# Editing a nanobody against a RidA family protein

The target is a RidA family protein from Halobacteriales: MIEQISTQKGVTPSAPISQAIRAGNFIFISGQTGRDPKTREIVSEDVGEQTRQIFKNVSNVLNAAGCTLNDVVRNTVFFTDLQDKPSFDEAYREIFSTPYPARSAVGINEIAPGAKIEIEVIAFNQRV

The starting nanobody, numbered sequentially along its chain: QVQLQESGGGLVQPGGSLRLSCAASGSSFSNYYMGWYRQAPGKQRELVAAIAFGTFTNYADSVKGRFTISRDNAKNTVYLQMNSLKPEDTAVYYCTAEDRYSGIKYWGQGTQVTVSS

In silico complex, binder last:
Amino acid sequence: MIEQISTQKGVTPSAPISQAIRAGNFIFISGQTGRDPKTREIVSEDVGEQTRQIFKNVSNVLNAAGCTLNDVVRNTVFFTDLQDKPSFDEAYREIFSTPYPARSAVGINEIAPGAKIEIEVIAFNQRV
Amino acid sequence: QVQLQESGGGLVQPGGSLRLSCAASGSSFSNYYMGWYRQAPGKQRELVAAIAFGTFTNYADSVKGRFTISRDNAKNTVYLQMNSLKPEDTAVYYCTAEDRYSGIKYWGQGTQVTVSS
Repeated sequence: MIEQISTQKGVTPSAPISQAIRAGNFIFISGQTGRDPKTREIVSEDVGEQTRQIFKNVSNVLNAAGCTLNDVVRNTVFFTDLQDKPSFDEAYREIFSTPYPARSAVGINEIAPGAKIEIEVIAFNQRV
Repeated sequence: QVQLQESGGGLVQPGGSLRLSCAASGSSFSNYYMGWYRQAPGKQRELVAAIAFGTFTNYADSVKGRFTISRDNAKNTVYLQMNSLKPEDTAVYYCTAEDRYSGIKYWGQGTQVTVSS
């Protein structure tokens, strides 16, 4: 079963994408940037603050699917400048602990204006 | 197994404050994703606030700026400081803990908060 997950507490898409798709026990969340869901603006120039906002948005989307950040199993992290990775990791350690989700972290050319980081999240509903 | 016990509910006038506490027993507290939910009569249970393993917190829009979640890992306790209370905050408040490894979600018995003039 494939089901669209949507909530006004997250950033509503303006592109032809879903906020998230549930496929069986897995939730696939579209790449998130550090946007405030109400203003749609990037919250800070600081990558740590963008990271915190990303996971607030992810948490709200997951809650709409009956899940939480505790259910995250994989994060794919895109940076416009890989030198930001230590600052990202400082914020990341406040959000996750052992056992950590599986992770990739890579530098790329460009994300939306103002965004230093974008994170794609997969969660697994452990309560089936 | 984790047992959760809420306390601190009661009757308060609009604009007043309450501090809810939730004591956790059993397994290591520091590994739990902690939260507060509430359920008003005739309504669905809703997330009020969550606190991850460190200092990361998230709040329902209706309580931002008024409520603060915190945790004391030494005391195995999570708190909800509720300020500027409104009649629409009236509900039973439930503490939750999610075991990071197993994904099991534990619920407390709930504590009644009533805001009335």

Every structure and binding outcome here comes from a predictive model, and none has been measured.

1. We begin in CDR3 with Arg100His, and predicted binding is far weaker. The binder's Arg100 rests against target Asn70 and Pro99 and hydrogen bonds to that proline's backbone. With histidine, the model finds no reliable way to place the nanobody. Arginine's long reach and spread of hydrogen bond donors are probably hard for a short ring to replace. The starting sequence remains our working design.

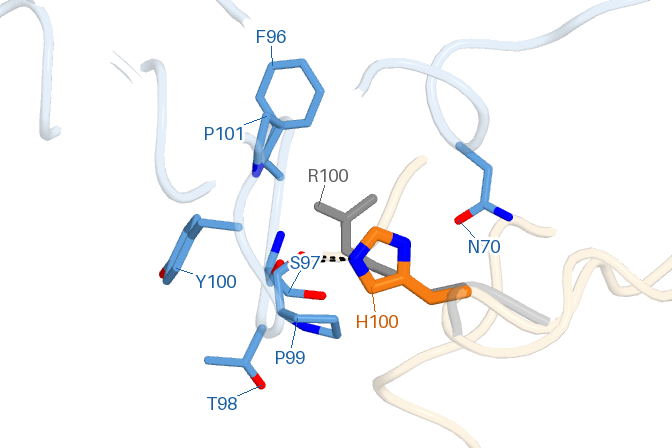
Arg100His beside target Asn70 and Phe96 through Pro101, with the old side chain in gray, the new one in orange and the target's residues in blue. Throughout, dashed lines are the polar contacts of just the one model drawn; the text counts only contacts that most of the models share.

2. The next step pairs Phe53Ile in CDR2 with Gly103Val in CDR3. Computed binding goes down sharply. The binder's Phe53 lies against Phe96 and Ser97 in a target loop, while its Gly103 grazes target Gln126 and Arg127. The variant has no dependable pose, so we cannot tell whether losing the flat ring or adding bulk at the glycine matters more. We keep neither edit.

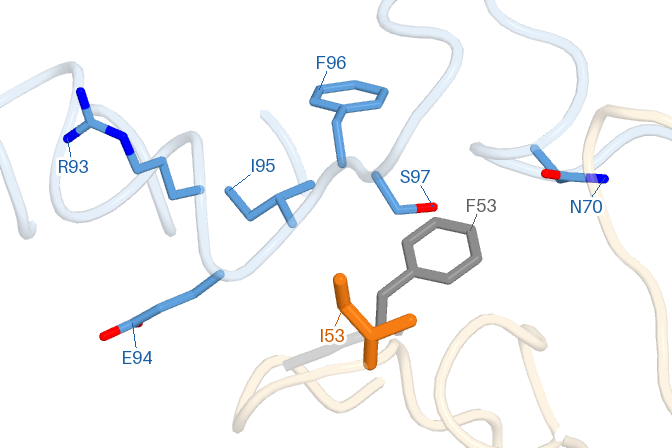
Phe53Ile with target Asn70 and Arg93 through Ser97.

3. Now we combine Phe56Gln in CDR2 with Arg100Asn, and the predicted effect is strongly negative. The binder's Phe56 sits among target Arg52, Phe55, Lys56, Leu69 and Ile95, all in helices, where nonpolar side chains and the stems of basic ones offer a greasy surface. Glutamine puts a polar group there, while asparagine shortens the reach of binder position 100. Either could explain why the placement becomes uncertain, and both are dropped.

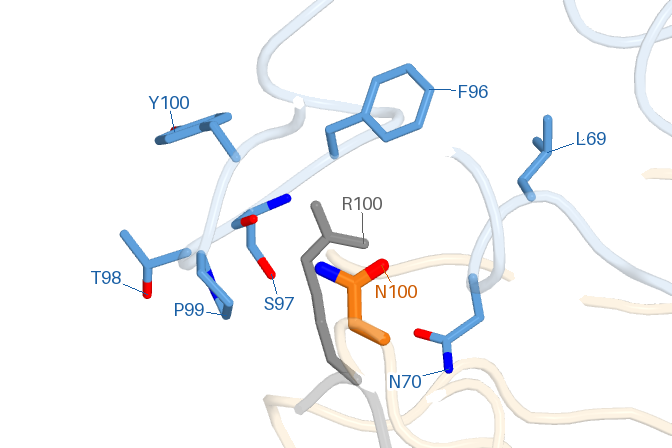
Arg100Asn, laid onto the earlier design's pose, with target Leu69, Asn70 and Phe96 through Tyr100.

4. With Tyr101Glu, in CDR3, the nanobody is predicted to bind better. The tyrosine leans on target Pro99, and the glutamate does the same. No new hydrogen bond or salt bridge appears, so the contacts leave the gain unexplained, though evidently this spot does not need an aromatic ring. Glu101 enters the working design.

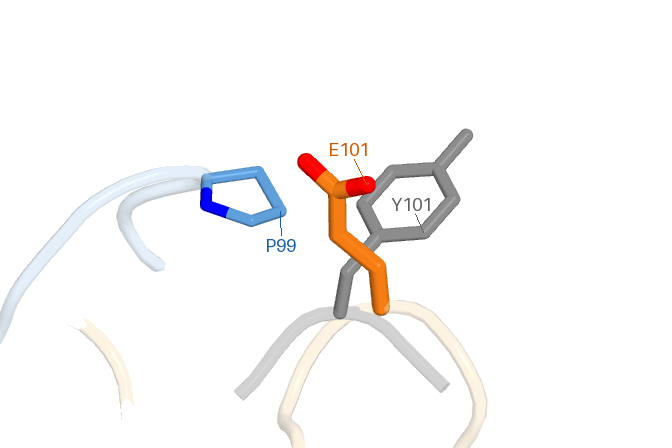
Tyr101Glu next to target Pro99.

5. Staying in CDR3, we make Asp99Pro, and computed binding goes up. The aspartate only brushes target Asn70, whereas the proline's backbone hydrogen bonds to it. The binder's Arg100 also shifts, giving up its packing on target Asn70 and a bond to the Val72 backbone for hydrogen bonds to Asn70 and the Ser97 backbone. In CDR1, binder Asn31 gains a bond to the backbone of target Thr98. Proline restricts backbone rotation, so it may hold CDR3 in a shape that suits this surface. We carry it forward.

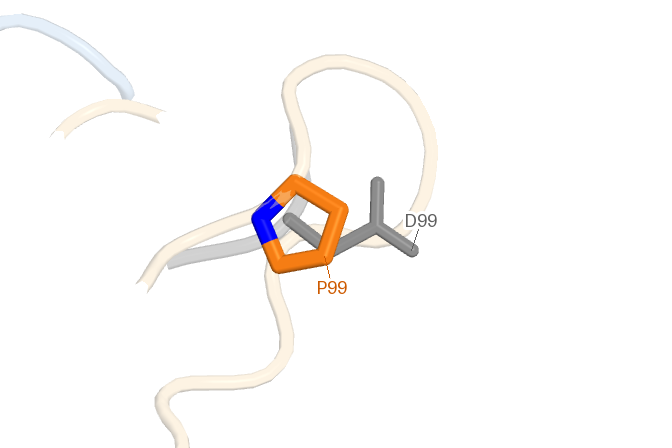
Asp99Pro, with no target residue near enough to be drawn.

6. Glu101Gly comes next, and predicted binding is weaker. By now the binder's Glu101 makes only glancing contact with target Pro99, and glycine instead skims target Asn70 and Gln126. More telling is the neighboring Arg100, which loses the hydrogen bonds it has just gained to target Asn70 and Ser97 and returns to the Val72 backbone. A flexible glycine plausibly loosens the loop that positions the arginine. Glu101 stays.

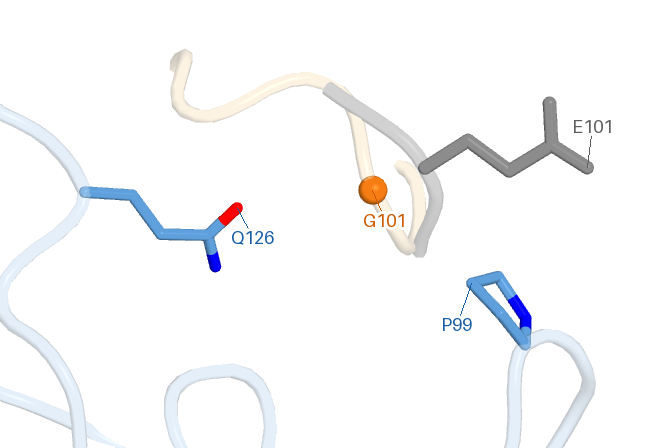
Glu101Gly with target Pro99 and Gln126.

7. Back in CDR2, Phe56Leu is predicted to be highly damaging. The phenylalanine covers the helical patch around target Phe55, Leu69 and Ile95, and its backbone hydrogen bonds to that of target Glu94. With leucine, no convincing complex emerges. Leucine is also hydrophobic, which suggests that the patch needs the size and flat face of a ring as well. The working design is unchanged.

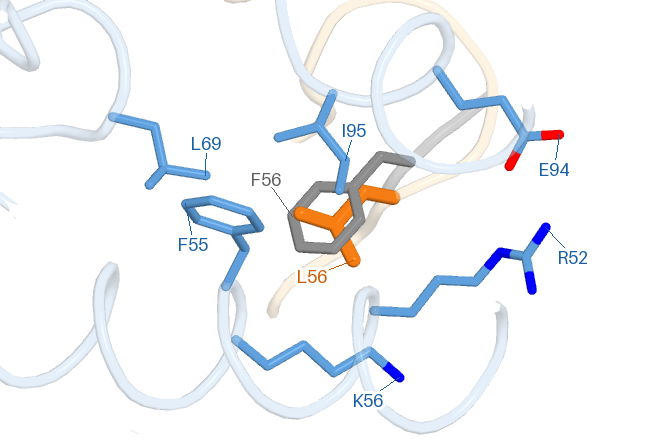
Phe56Leu among target Arg52, Phe55, Lys56, Leu69, Glu94 and Ile95.

8. At the same position we try Phe56Glu, and the nanobody is predicted to bind much worse. Target Arg52 and Lys56 might look like partners for an acid, yet the model cannot settle on a pose. The likely reason is that glutamate gives up the ring's packing and brings a charge against target Phe55, Leu69 and Ile95. We retain the phenylalanine.

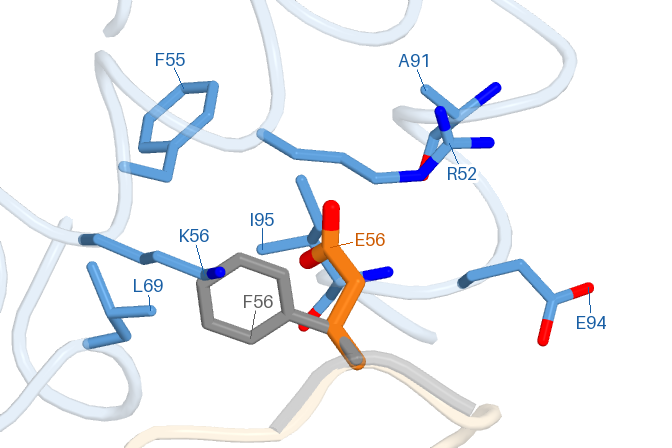
Phe56Glu, overlaid on the earlier design's pose, with target Arg52, Phe55, Lys56, Leu69, Ala91, Glu94 and Ile95.

9. This step joins Asn58Val in CDR2 to Glu101Ala in CDR3. Predicted binding is stronger. Valine keeps the asparagine's contact with target Lys56 but cannot make its hydrogen bond to target Asn60. Alanine settles against target Pro99, which the glutamate was hardly reaching, and the binder's own Pro99 loses its backbone bond to target Asn70. Small nonpolar groups may fit these spots well enough to outweigh the lost bonds, but we cannot divide the credit between the edits. Both join the working design.

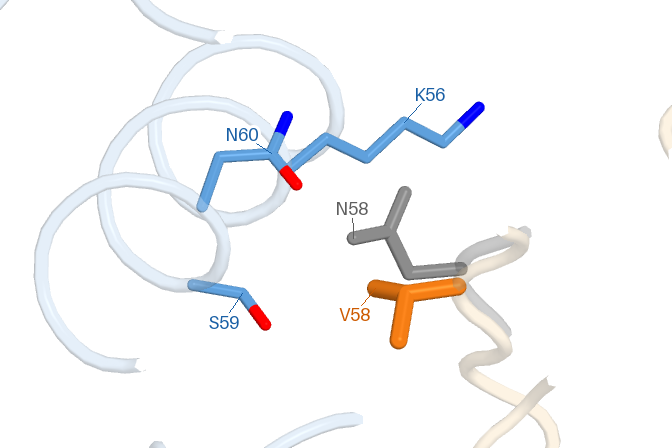
Asn58Val beside target Lys56, Ser59 and Asn60.

10. For Pro99Arg in CDR3, the predicted effect is large and negative. Old and new side chains alike make only faint contact with target Asn70, so the changes lie elsewhere. Binder Arg100 picks up contacts with target Asn70, Val72 and Pro101, but binder Asn31 loses its hydrogen bonds to target Ser97 and Thr98, and binder Phe56 loses its backbone bond to target Glu94. This fits the idea that proline works through loop shape, with effects felt across the interface. We keep the proline.

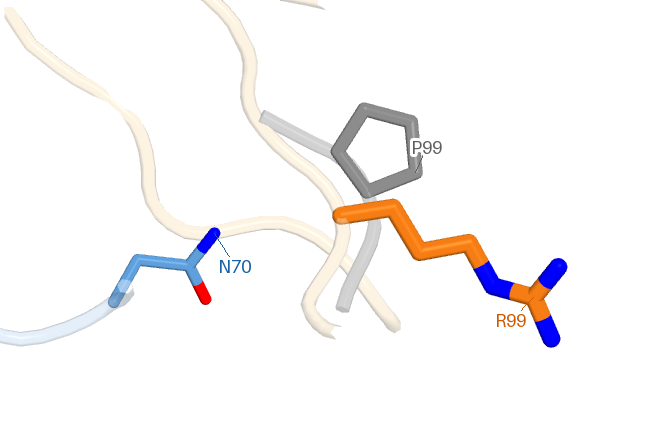
Pro99Arg near target Asn70.

11. We turn to Gly54Asp in CDR2, and computed binding goes down. The glycine makes a backbone-to-backbone hydrogen bond with target Glu94. Aspartate merely rests against that residue, and the matching bond from binder Phe56 disappears too. A side chain here probably disturbs the close approach of the backbones, and an acid beside a glutamate may add repulsion. Gly54 remains.

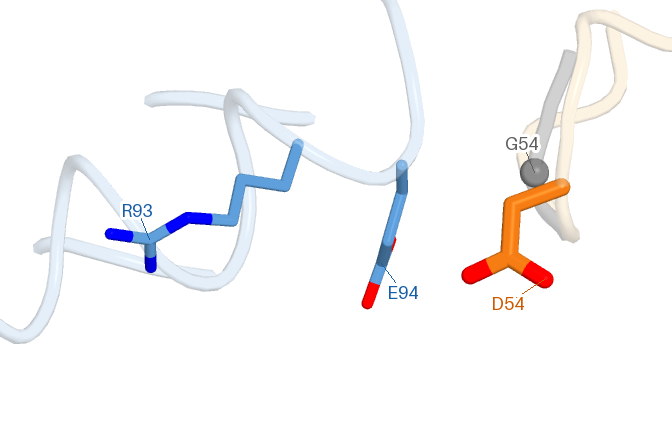
Gly54Asp with target Arg93 and Glu94.

12. Tyr33Thr in CDR1, together with Gly103Val, is predicted to bind far worse. The binder's Tyr33 spans target Thr68, Leu69 and Asn70, and the backbone of its Gly103 now hydrogen bonds to target Gln126. The variant cannot be placed with confidence. Threonine may be too short to cover that stretch, or valine may crowd the backbone bond, and this step does not separate the two. Neither is adopted.

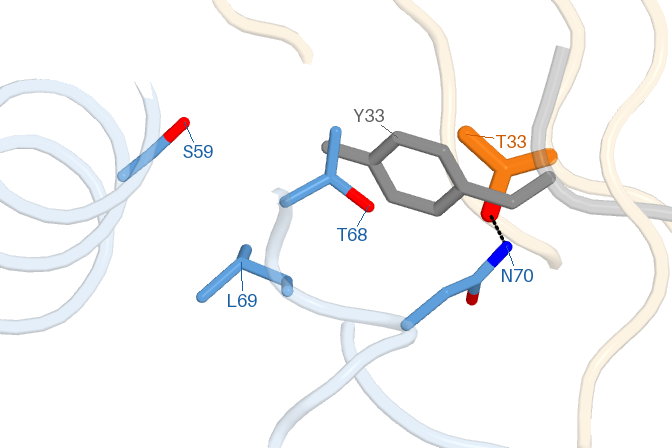
Tyr33Thr with target Ser59, Thr68, Leu69 and Asn70.

13. Within CDR3 we combine Arg100Tyr and Gly103Ser, and computed binding falls steeply. The binder's Arg100 hydrogen bonds to the backbones of target Asn70, Ser97 and Pro99 and to the Asn70 side chain. Tyrosine's hydroxyl is unlikely to reproduce that network, and no trustworthy pose results. Serine may also upset the bond to target Gln126, so the cause stays open. We set both aside.

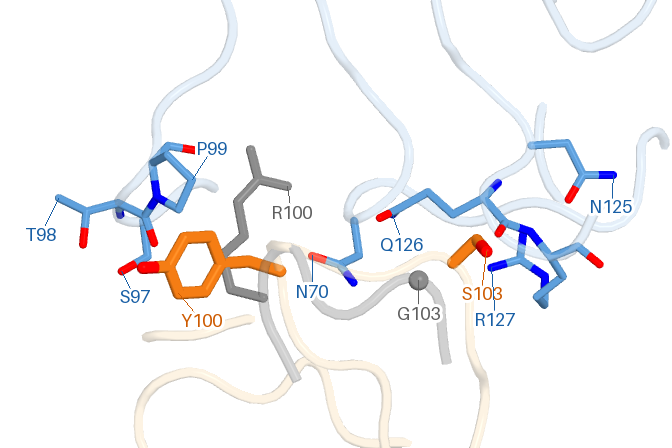
Arg100Tyr and Gly103Ser, laid onto the earlier design's pose, with target Asn70, Ser97 through Pro99 and Asn125 through Arg127.

14. Phe56Trp is predicted to be tolerated, with binding about the same. Tryptophan preserves the phenylalanine's packing and its backbone bond to target Glu94, reaches target Ser59, and hydrogen bonds to the backbone of target Arg52. The binder's framework Asp61 also forms a salt bridge with target Lys38. The extra contacts bring no clear gain, but the result supports a preference for a large aromatic ring. The working design keeps Phe56.

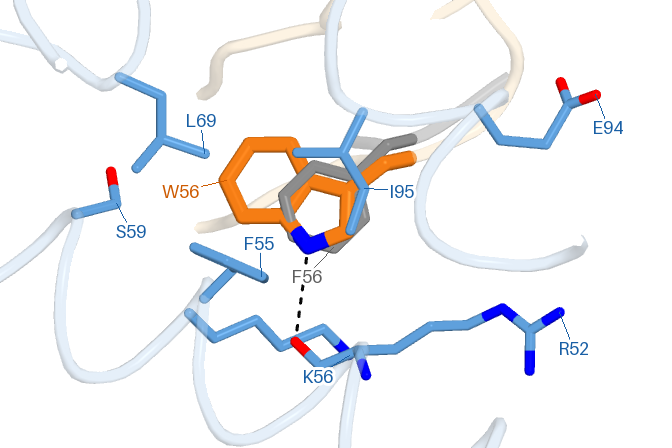
Phe56Trp among target Arg52, Phe55, Lys56, Ser59, Leu69, Glu94 and Ile95.

15. With Tyr33Asp, predicted binding is much weaker. The tyrosine's broad contact with target Thr68, Leu69 and Asn70 gives way to a complex the model cannot define. This time the edit stands alone, so we can tie the loss to binder position 33. A short, charged side chain is presumably a poor cover for that surface. Tyr33 stays.

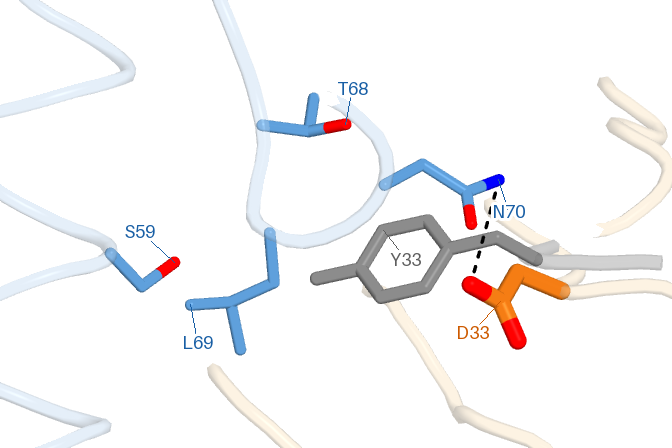
Tyr33Asp with target Ser59, Thr68, Leu69 and Asn70.

16. We pair Phe56Leu with Gly103Glu, and the combination is predicted to be very damaging. Here we have a pose to inspect. Leucine touches target Arg52, Lys56 and Ile95 but misses Phe55 and Leu69, and the backbone bond to target Glu94 passes to binder Thr55. Glutamate lies against target Gln126 without the glycine's hydrogen bond, while binder Arg100 trades target Ser97 for Val72. Leucine alone already causes a large predicted loss, so we learn little about the glutamate. Both edits are discarded.

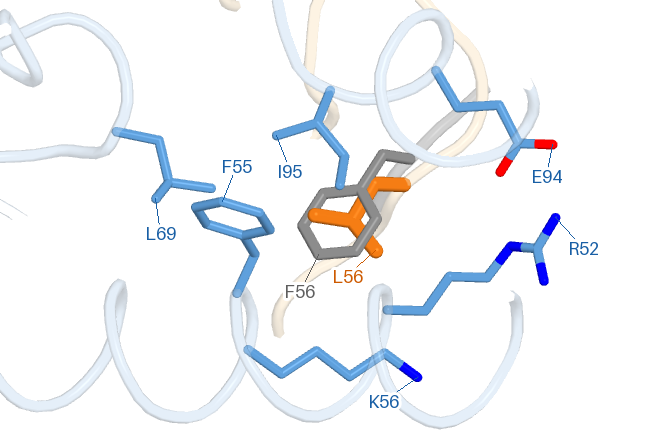
Phe56Leu with target Arg52, Phe55, Lys56, Leu69, Glu94 and Ile95.

17. In CDR2 we make Val58Leu, and the nanobody is predicted to bind worse. Leucine keeps the valine's contact with target Lys56 and extends to Ser59, and binder Asp61 gains a salt bridge to target Lys38. These added contacts do not explain the decline, though the compact valine may simply fit better against the helix. We keep Val58.

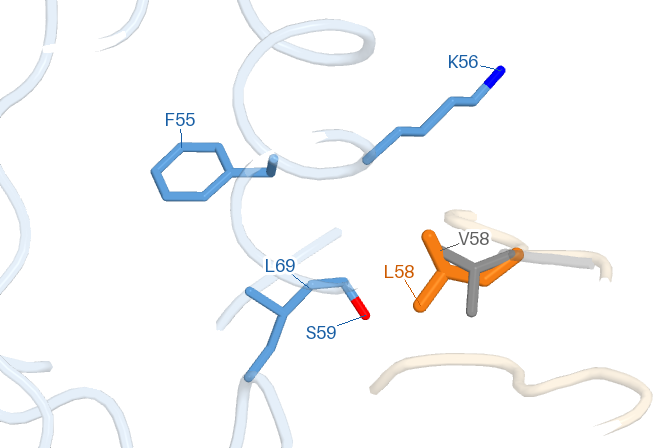
Val58Leu beside target Phe55, Lys56, Ser59 and Leu69.

The best design overall is the one from step 9, carrying Asn58Val, Asp99Pro and Tyr101Ala. It is predicted to bind far better than the start, with a confidently modelled interface.

Its sequence is: QVQLQESGGGLVQPGGSLRLSCAASGSSFSNYYMGWYRQAPGKQRELVAAIAFGTFTVYADSVKGRFTISRDNAKNTVYLQMNSLKPEDTAVYYCTAEPRASGIKYWGQGTQVTVSS

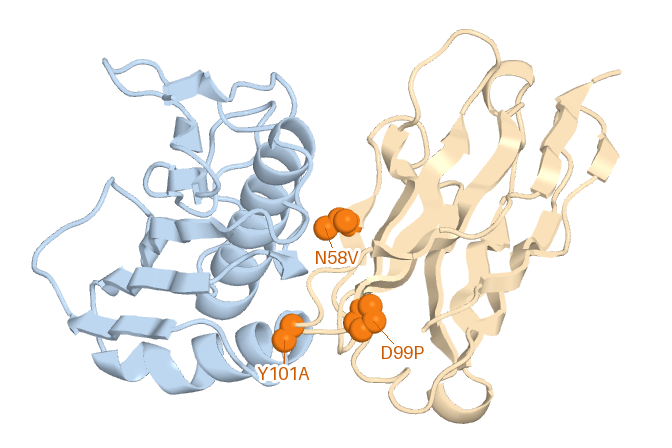
The whole final complex, with the target in pale blue, the binder in pale orange and the side chains that differ from the start as orange spheres.

So what does this target want? The predictions favor a large aromatic ring at binder position 56, phenylalanine or tryptophan, on the helical patch around target Phe55, Leu69 and Ile95. They favor tyrosine at 33, across target Thr68 to Asn70, and arginine at 100, reaching target Asn70 and the backbone of the Ser97 to Pro99 loop. Around these anchors they prefer glycine at binder position 54, proline at 99 and, as a pair, small nonpolar side chains at 58 and 101.

The binder's Phe53 and Gly103 are sensible to keep, although neither is tested alone. The same caution applies to its unedited Asn31, bonded to target Ser97 and Thr98, and Glu98, which forms a salt bridge with target Arg127. The predictions argue against shrinking the anchors, putting acids at binder positions 33, 54 or 56, lengthening Val58, or loosening CDR3 with arginine at 99 or glycine at 101.